The target was an ABM domain-containing protein from the Terrabacteria group.

Target sequence: MPFMIRFDQGTVTVEQYHAINQGLEDAGQGNPVGREYHVGYIEDDGRLSVVDIWDSMENFETFGETLLPVLEAVGADAGEPRILPVDNIILGQ

Starting nanobody, numbered sequentially along the chain: QVQLVESGGGVVQTGDSLMLSCTVSGHISKHAVLGWFRQTPRKQREFVAAIMRRIGWPIYGNSVKGRFTVSRDNAKNMVYLRMNSLKPEDTAVYFCAVLQDPVGSLVSPAEYYYWGQGTQVTVSS

Structure prediction before any mutation:
Amino acid sequence: MPFMIRFDQGTVTVEQYHAINQGLEDAGQGNPVGREYHVGYIEDDGRLSVVDIWDSMENFETFGETLLPVLEAVGADAGEPRILPVDNIILGQ
Amino acid sequence: QVQLVESGGGVVQTGDSLMLSCTVSGHISKHAVLGWFRQTPRKQREFVAAIMRRIGWPIYGNSVKGRFTVSRDNAKNMVYLRMNSLKPEDTAVYFCAVLQDPVGSLVSPAEYYYWGQGTQVTVSS
Repeated sequence: MPFMIRFDQGTVTVEQYHAINQGLEDAGQGNPVGREYHVGYIEDDGRLSVVDIWDSMENFETFGETLLPVLEAVGADAGEPRILPVDNIILGQ
Repeated sequence: QVQLVESGGGVVQTGDSLMLSCTVSGHISKHAVLGWFRQTPRKQREFVAAIMRRIGWPIYGNSVKGRFTVSRDNAKNMVYLRMNSLKPEDTAVYFCAVLQDPVGSLVSPAEYYYWGQGTQVTVSS
């Protein structure tokens, strides 16, 4: 069962988001196993939020082992994740 | 069934440090979240900190970031809260809680089903 994981409670800036993505790429996790979709979006106040679709909690947690030190190195606060079961995914064209 | 027992509460002075411990017994999911909440009389329980059991991912409430550290020892089924630079406003009953299936908000007390009985922390001027 896939999960939606939202990081919308943090204080990540757009500049930090790109640094996080670079740190993940440098660690070989730019395209982590089990992340089906990644959407970085800009809130009305300019903060960067994320919605991911993950195929399993195991794969998300394994990715977290890389994400945590990258967040620390950037000095970014992604906030607590919200973890929601996915009922359906309809792919676009 | 999960049972939780907090310990380490007491009376300390402003600026002091204190470490709370919580022993968790019973079956605990590897995906569980281990949380700390606090409550003053006539107020709702406030989120303090939580840790994702498997990978040790910590989550902190804004009022305690930089001062408190949550940790766990999976082999002993323990969760800890180290509280540094204590202030009178940290005075509360501190509760340990377990969220077996991390669906929903990890900082909301409504998501946590299992709770300890609490330990009093009092910070005097």

All structures and outcomes here were predicted by a computer model of the interface, and none was measured.

## Trial 1: H31

The swap H31→Y, in the binder's CDR1, brought computed binding down, so the starting design remained the parent, the best design so far. Both rings rested against target M57, E58 and E61, but only histidine hydrogen-bonded to E61. Binder K30 also lost its salt bridge to target E58. These losses may have outweighed new contacts from binder M52 to target E61 and from binder R54 to target E65.

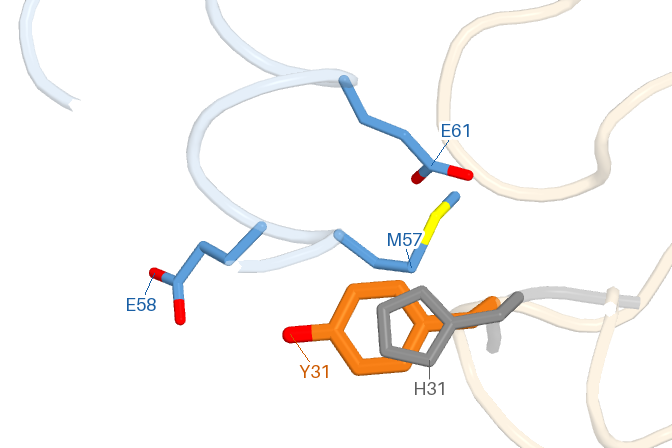
H31→Y beside target M57, E58 and E61, with the old side chain gray, the new one orange and target residues blue. Here and below, any dashes link polar atoms that lie close in one sampled model; the discussion ignores those that don't recur across predictions.

## Trial 2: R54, I55 and I59

With R54→L, I55→P and I59→E in CDR2, computed binding fell steeply, and the parent stayed. The model could not place this variant reliably. In the parent, R54 had formed a salt bridge with target E61, I55 had lain along the same helix, and I59 had touched target E80. Removing a positive charge and adding a negative one probably suited this acidic surface poorly, though proline may also have distorted the loop.

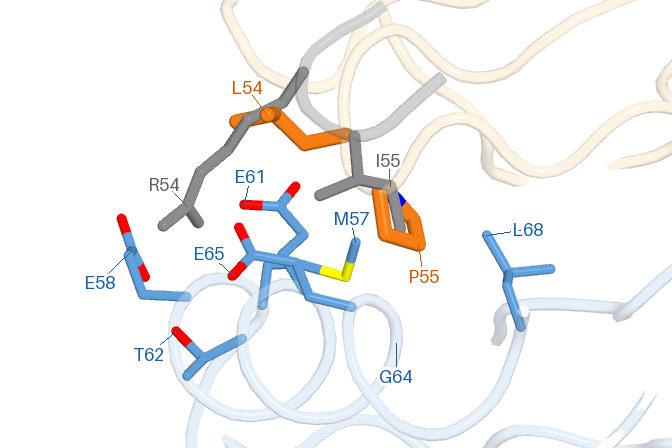
R54→L and I55→P near target E58, E61, T62, G64 and E65.

## Trial 3: L106

Computed binding went up with L106→W in CDR3, and this variant became the parent. Leucine had only grazed target P81, whereas tryptophan lay against E80 and P81 and hydrogen-bonded to E80 through its backbone. The broad indole ring plausibly covered this target loop better. Elsewhere, binder M52, W57 and P102 gained contacts with target E61, P81 and M57, respectively, while binder V107 loosened from target E80.

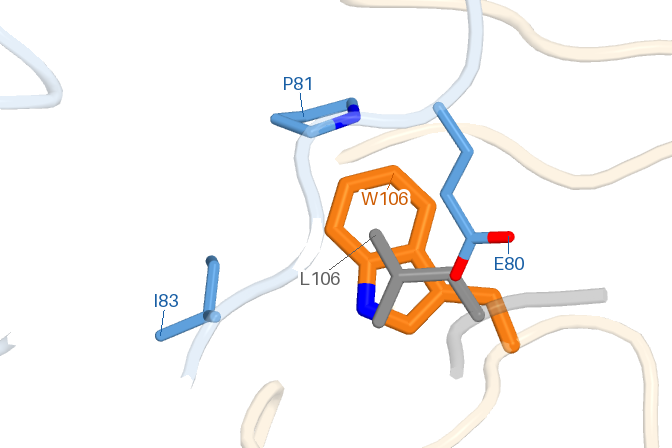
L106→W with target E80, P81 and I83.

## Trial 4: G104

G104→Y in CDR3 lowered computed binding and was not kept. Glycine had made a backbone-to-backbone hydrogen bond with I83, on a target strand. Tyrosine lost that bond and only brushed target E80, while binder H31 lost its contact with target M57. In this parent, the larger residue apparently did not settle against the strand.

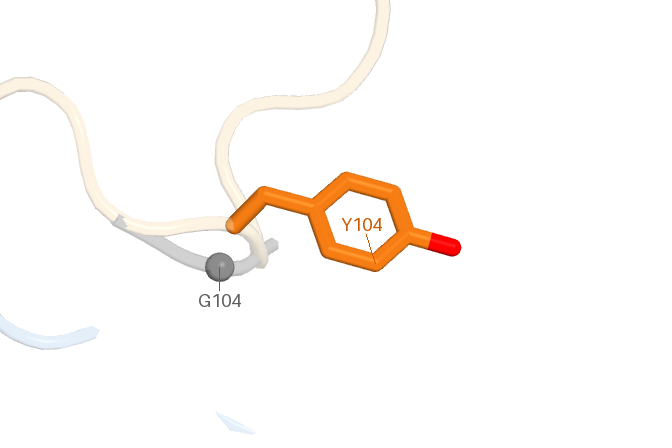
G104→Y, with no target residue near enough to be drawn.

## Trial 5: L99, V103 and G104

Together, the CDR3 swaps L99→K, V103→T and G104→Y raised computed binding, and all three were carried forward. This time Y104 kept the backbone bond to target I83 and rested against L84 and P85. Binder T103 retained valine's contacts with target F3 and P85 and added I83, which binder P102 stopped touching. Position 99 had no stable target contact before or after.

Since the same tyrosine had been unfavorable alone, one or both of its companions probably helped the loop accommodate it. A swap's effect can depend on the sequence around it.

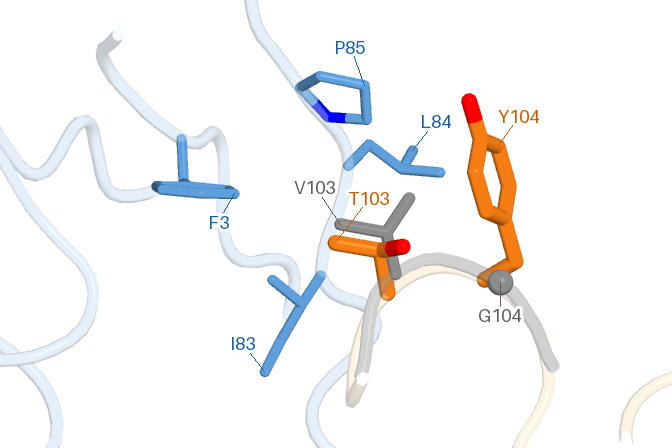
V103→T and G104→Y beside target F3, I83, L84 and P85.

## Trial 6: H31, R54 and I59

Combining H31→Y, R54→Y and I59→V sent computed binding far down, leaving the parent in place. Each new side chain touched the same target residues as the old one, but target E61 lost both its hydrogen bond from H31 and its salt bridge from R54. Binder K30 also lost its bridge to target E58, and binder I55 its contact with target E65. Packing alone seemed a poor substitute for polar partners to these glutamates.

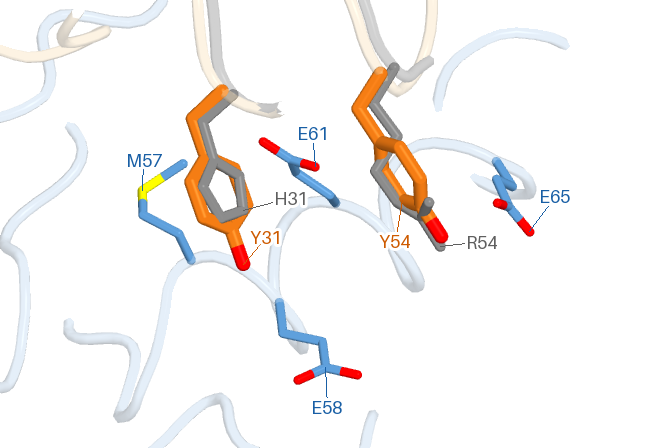
H31→Y and R54→Y with target M57, E58, E61 and E65.

## Trial 7: Y104, S105 and W106

A large drop in computed binding followed Y104→D, S105→R and W106→Y, and the set was discarded. Binder D104 kept the backbone bond to target I83 and gained a salt bridge to R82, but no longer covered P85. Binder Y106 lost tryptophan's packing against target E80 and P81, and binder R105 hardly reached the target. Binder M52 and I55 also lost helix contacts. The new charge pair apparently could not repay so much lost packing.

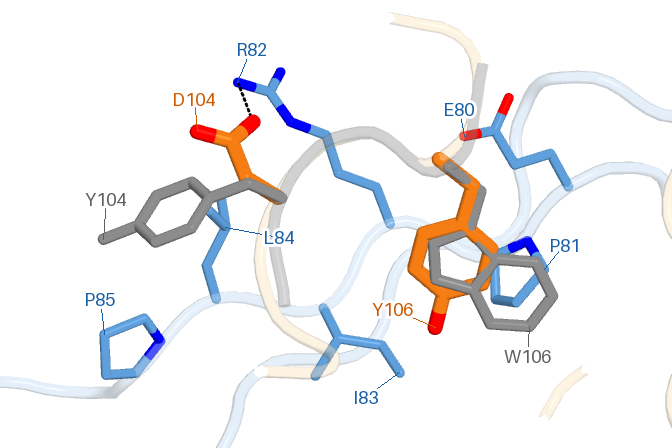
Y104→D and W106→Y along target residues E80 to P85.

## Trial 8: H31, G56 and V107

H31→F, G56→A and V107→D, one in each CDR, cut computed binding sharply and were dropped. Phenylalanine, whose side chain cannot replace histidine's hydrogen bond to target E61, made no lasting contact, and binder K30 lost its bridge to target E58. Binder D107 put a negative charge near target E80, which probably repelled it. Binder A56, like glycine, only skimmed target L68. The separate costs could not be told apart.

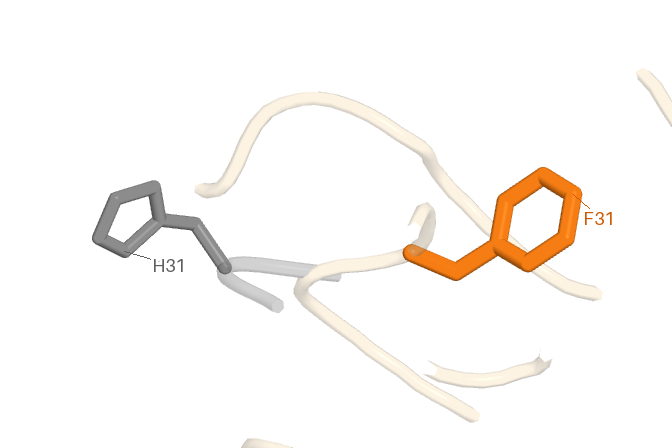
H31→F, with the old binder overlaid on the new pose and no target residue close enough to draw.

## Trial 9: T103

On its own, T103→P drove computed binding far below that of the parent, which was retained. Threonine had touched target F3, I83 and P85, but the proline variant had no trustworthy placement. Proline restricts backbone geometry, so it may have disturbed the shape that let neighboring binder Y104 bond to the target strand.

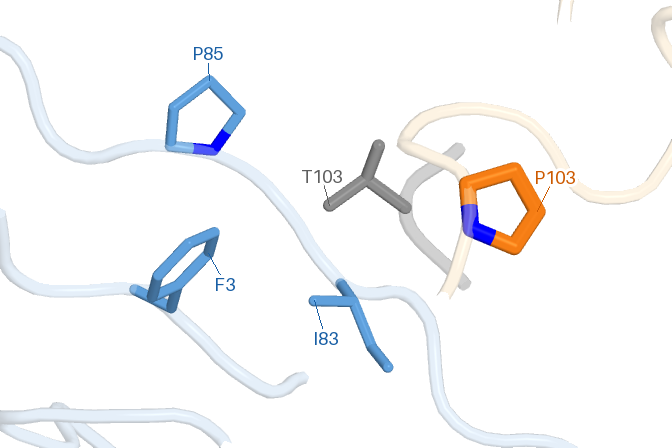
T103→P near target F3, I83 and P85.

## Trial 10: I55, I59 and W106

Computed binding went down with I55→F, I59→V and W106→R, so the parent stood. Binder F55 and V59 kept their predecessors' contacts. R106 formed a salt bridge with target E80 and a hydrogen bond to the backbone of P81, but no longer packed against that proline.

Although binder P102 regained target I83, binder M52 lost its contact with target E61, and binder R54 and K65 lost their bridges to target E61 and D77, respectively. These scattered losses may have exceeded the gains.

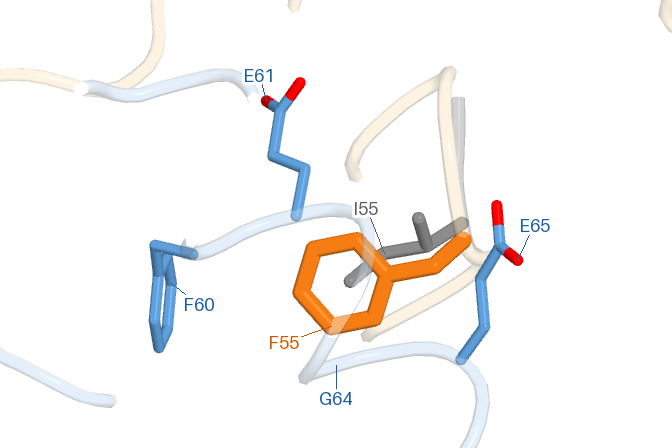
I55→F beside target F60, E61, G64 and E65.

## Trial 11: I55

The single swap I55→H lowered computed binding greatly and was rejected. Isoleucine had lain against target E61, G64 and E65, while histidine reached only the first two. Because glycine has no side chain, G64 leaves a shallow patch on the helix, which a branched hydrocarbon probably filled better than a flat, polar ring.

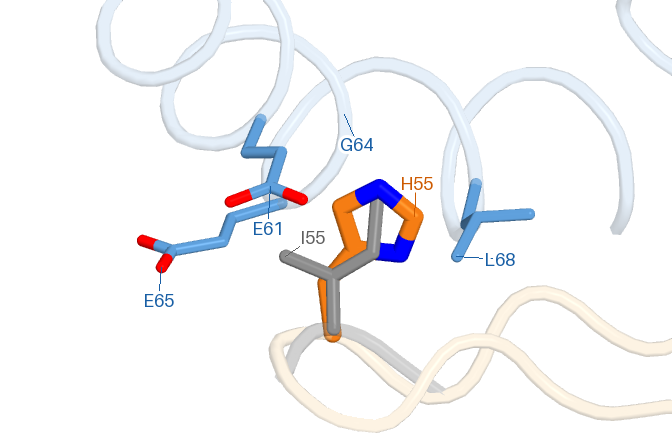
I55→H with target E61, G64, E65 and L68.

## Trial 12: P58

With P58→K in CDR2, computed binding rose, giving a new parent. Proline had scarcely touched target L68, and lysine found no steady partner, so direct contacts did not explain the gain. Next door, binder W57 picked up target A78, while binder I55 lost target E65. A freer backbone may have helped W57 settle, or the added positive charge may have suited the acidic target.

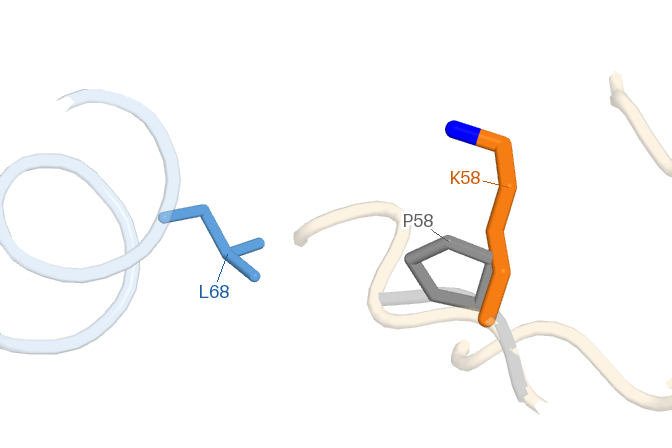
P58→K near target L68.

## Trial 13: H31, R54 and I59

H31→V, R54→Y and I59→Q pulled computed binding down heavily, and none was kept. The variant's position on the target was too uncertain to read contacts from. In the parent, H31 had hydrogen-bonded to target E61, R54 had formed salt bridges with target E58, E61 and E65, and I59 had touched target E80. As in trial 6, removing both polar partners of E61 was a likely cause.

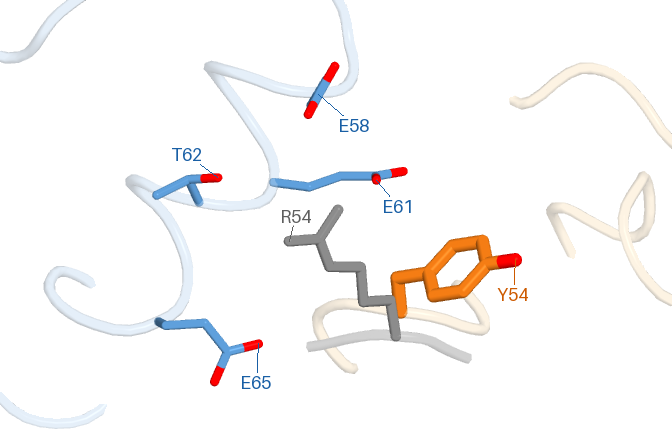
R54→Y among target E58, E61, T62 and E65.

## Trial 14: T103

T103→Y left computed binding about level, so the parent kept threonine. Tyrosine preserved the contacts with target F3 and I83 and extended to L84 and P85, but binder W57 lost a hydrogen bond to the backbone of target G79. The gain and the loss may have canceled out.

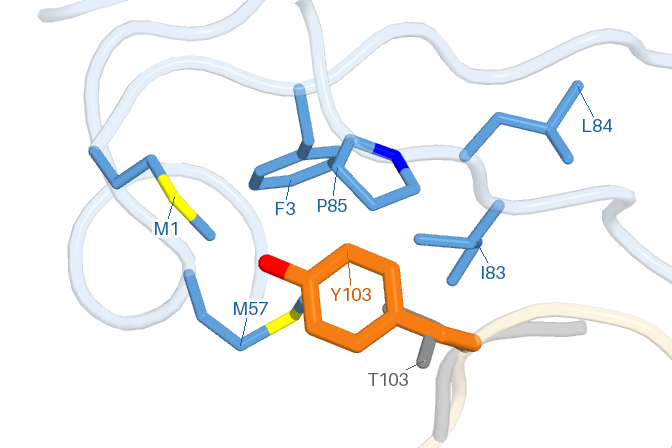
T103→Y with target F3, I83, L84 and P85.

## Trial 15: V107

Computed binding hardly moved with V107→A, and the parent was unchanged. Both side chains made only glancing contact with target E80, which suggested that valine's extra carbons contributed little there.

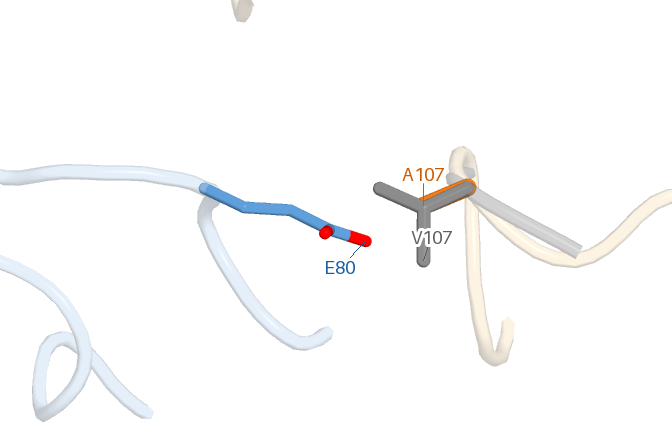
V107→A beside target E80.

## Trial 16: I55

I55→V reduced computed binding, so isoleucine stayed. Both residues touched target E61, G64 and L68, leaving no change of partners to explain the decline. Valine, one carbon smaller, may have filled the same space less snugly.

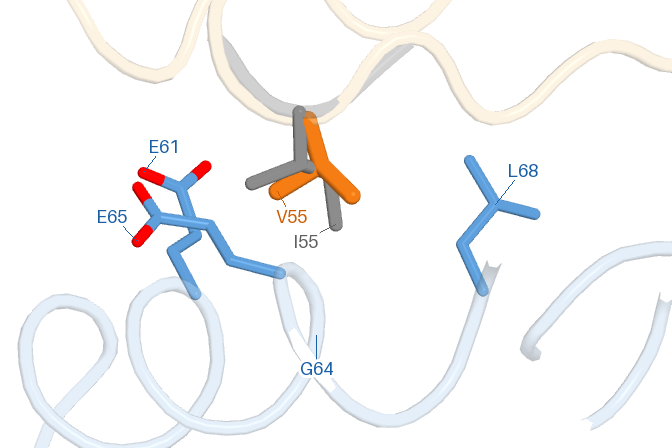
I55→V near target E61, G64, E65 and L68.

## The resulting design

The best design was the parent that emerged from trial 12, carrying P58→K, L99→K, V103→T, G104→Y and L106→W. Its computed binding was far above that of the start, and its interface was predicted with confidence.

Final sequence: QVQLVESGGGVVQTGDSLMLSCTVSGHISKHAVLGWFRQTPRKQREFVAAIMRRIGWKIYGNSVKGRFTVSRDNAKNMVYLRMNSLKPEDTAVYFCAVKQDPTYSWVSPAEYYYWGQGTQVTVSS

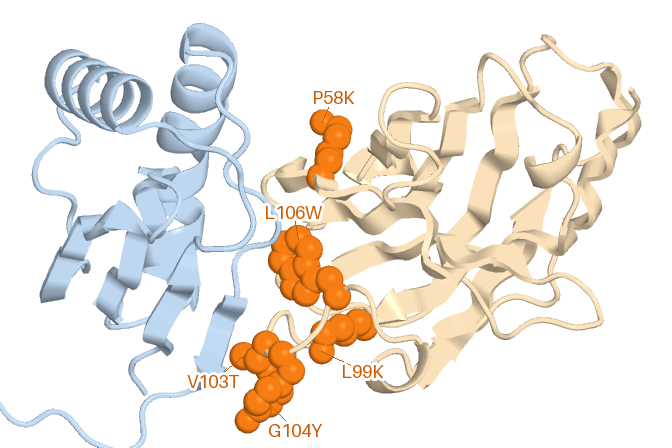
The whole final complex, with the target pale blue, the binder pale orange and the side chains that differ from the start as orange spheres.

## What the predictions favored

Along the target's acidic helix, the predictions favored hydrogen-bonding and positive side chains: binder H31 for target E61, binder K30 for target E58, and binder R54 for target E58, E61 and E65. Beside them, isoleucine at binder position 55 did better than histidine or valine. Binder W57 sat among target F7, L67, L68, L71, A78 and P81, and framework K65 paired with target D77. The case for K30, W57 and K65 rested on contacts alone, and R54 was never swapped by itself.

Along target E80 to P85, the predictions favored aromatic packing together with backbone hydrogen bonds. Binder W106 covered target E80 and P81. Binder Y104 bonded to target I83 and covered L84 and P85, but only once K99 and T103 had joined it in the binder. Binder position 103 also tolerated tyrosine and 107 alanine, while 58 did better with lysine than proline.

The predictions argued against proline at binder position 103 and tyrosine at 31. Less directly, through combined swaps, they also argued against removing the charge of R54, replacing W106, or placing acidic side chains near target E80.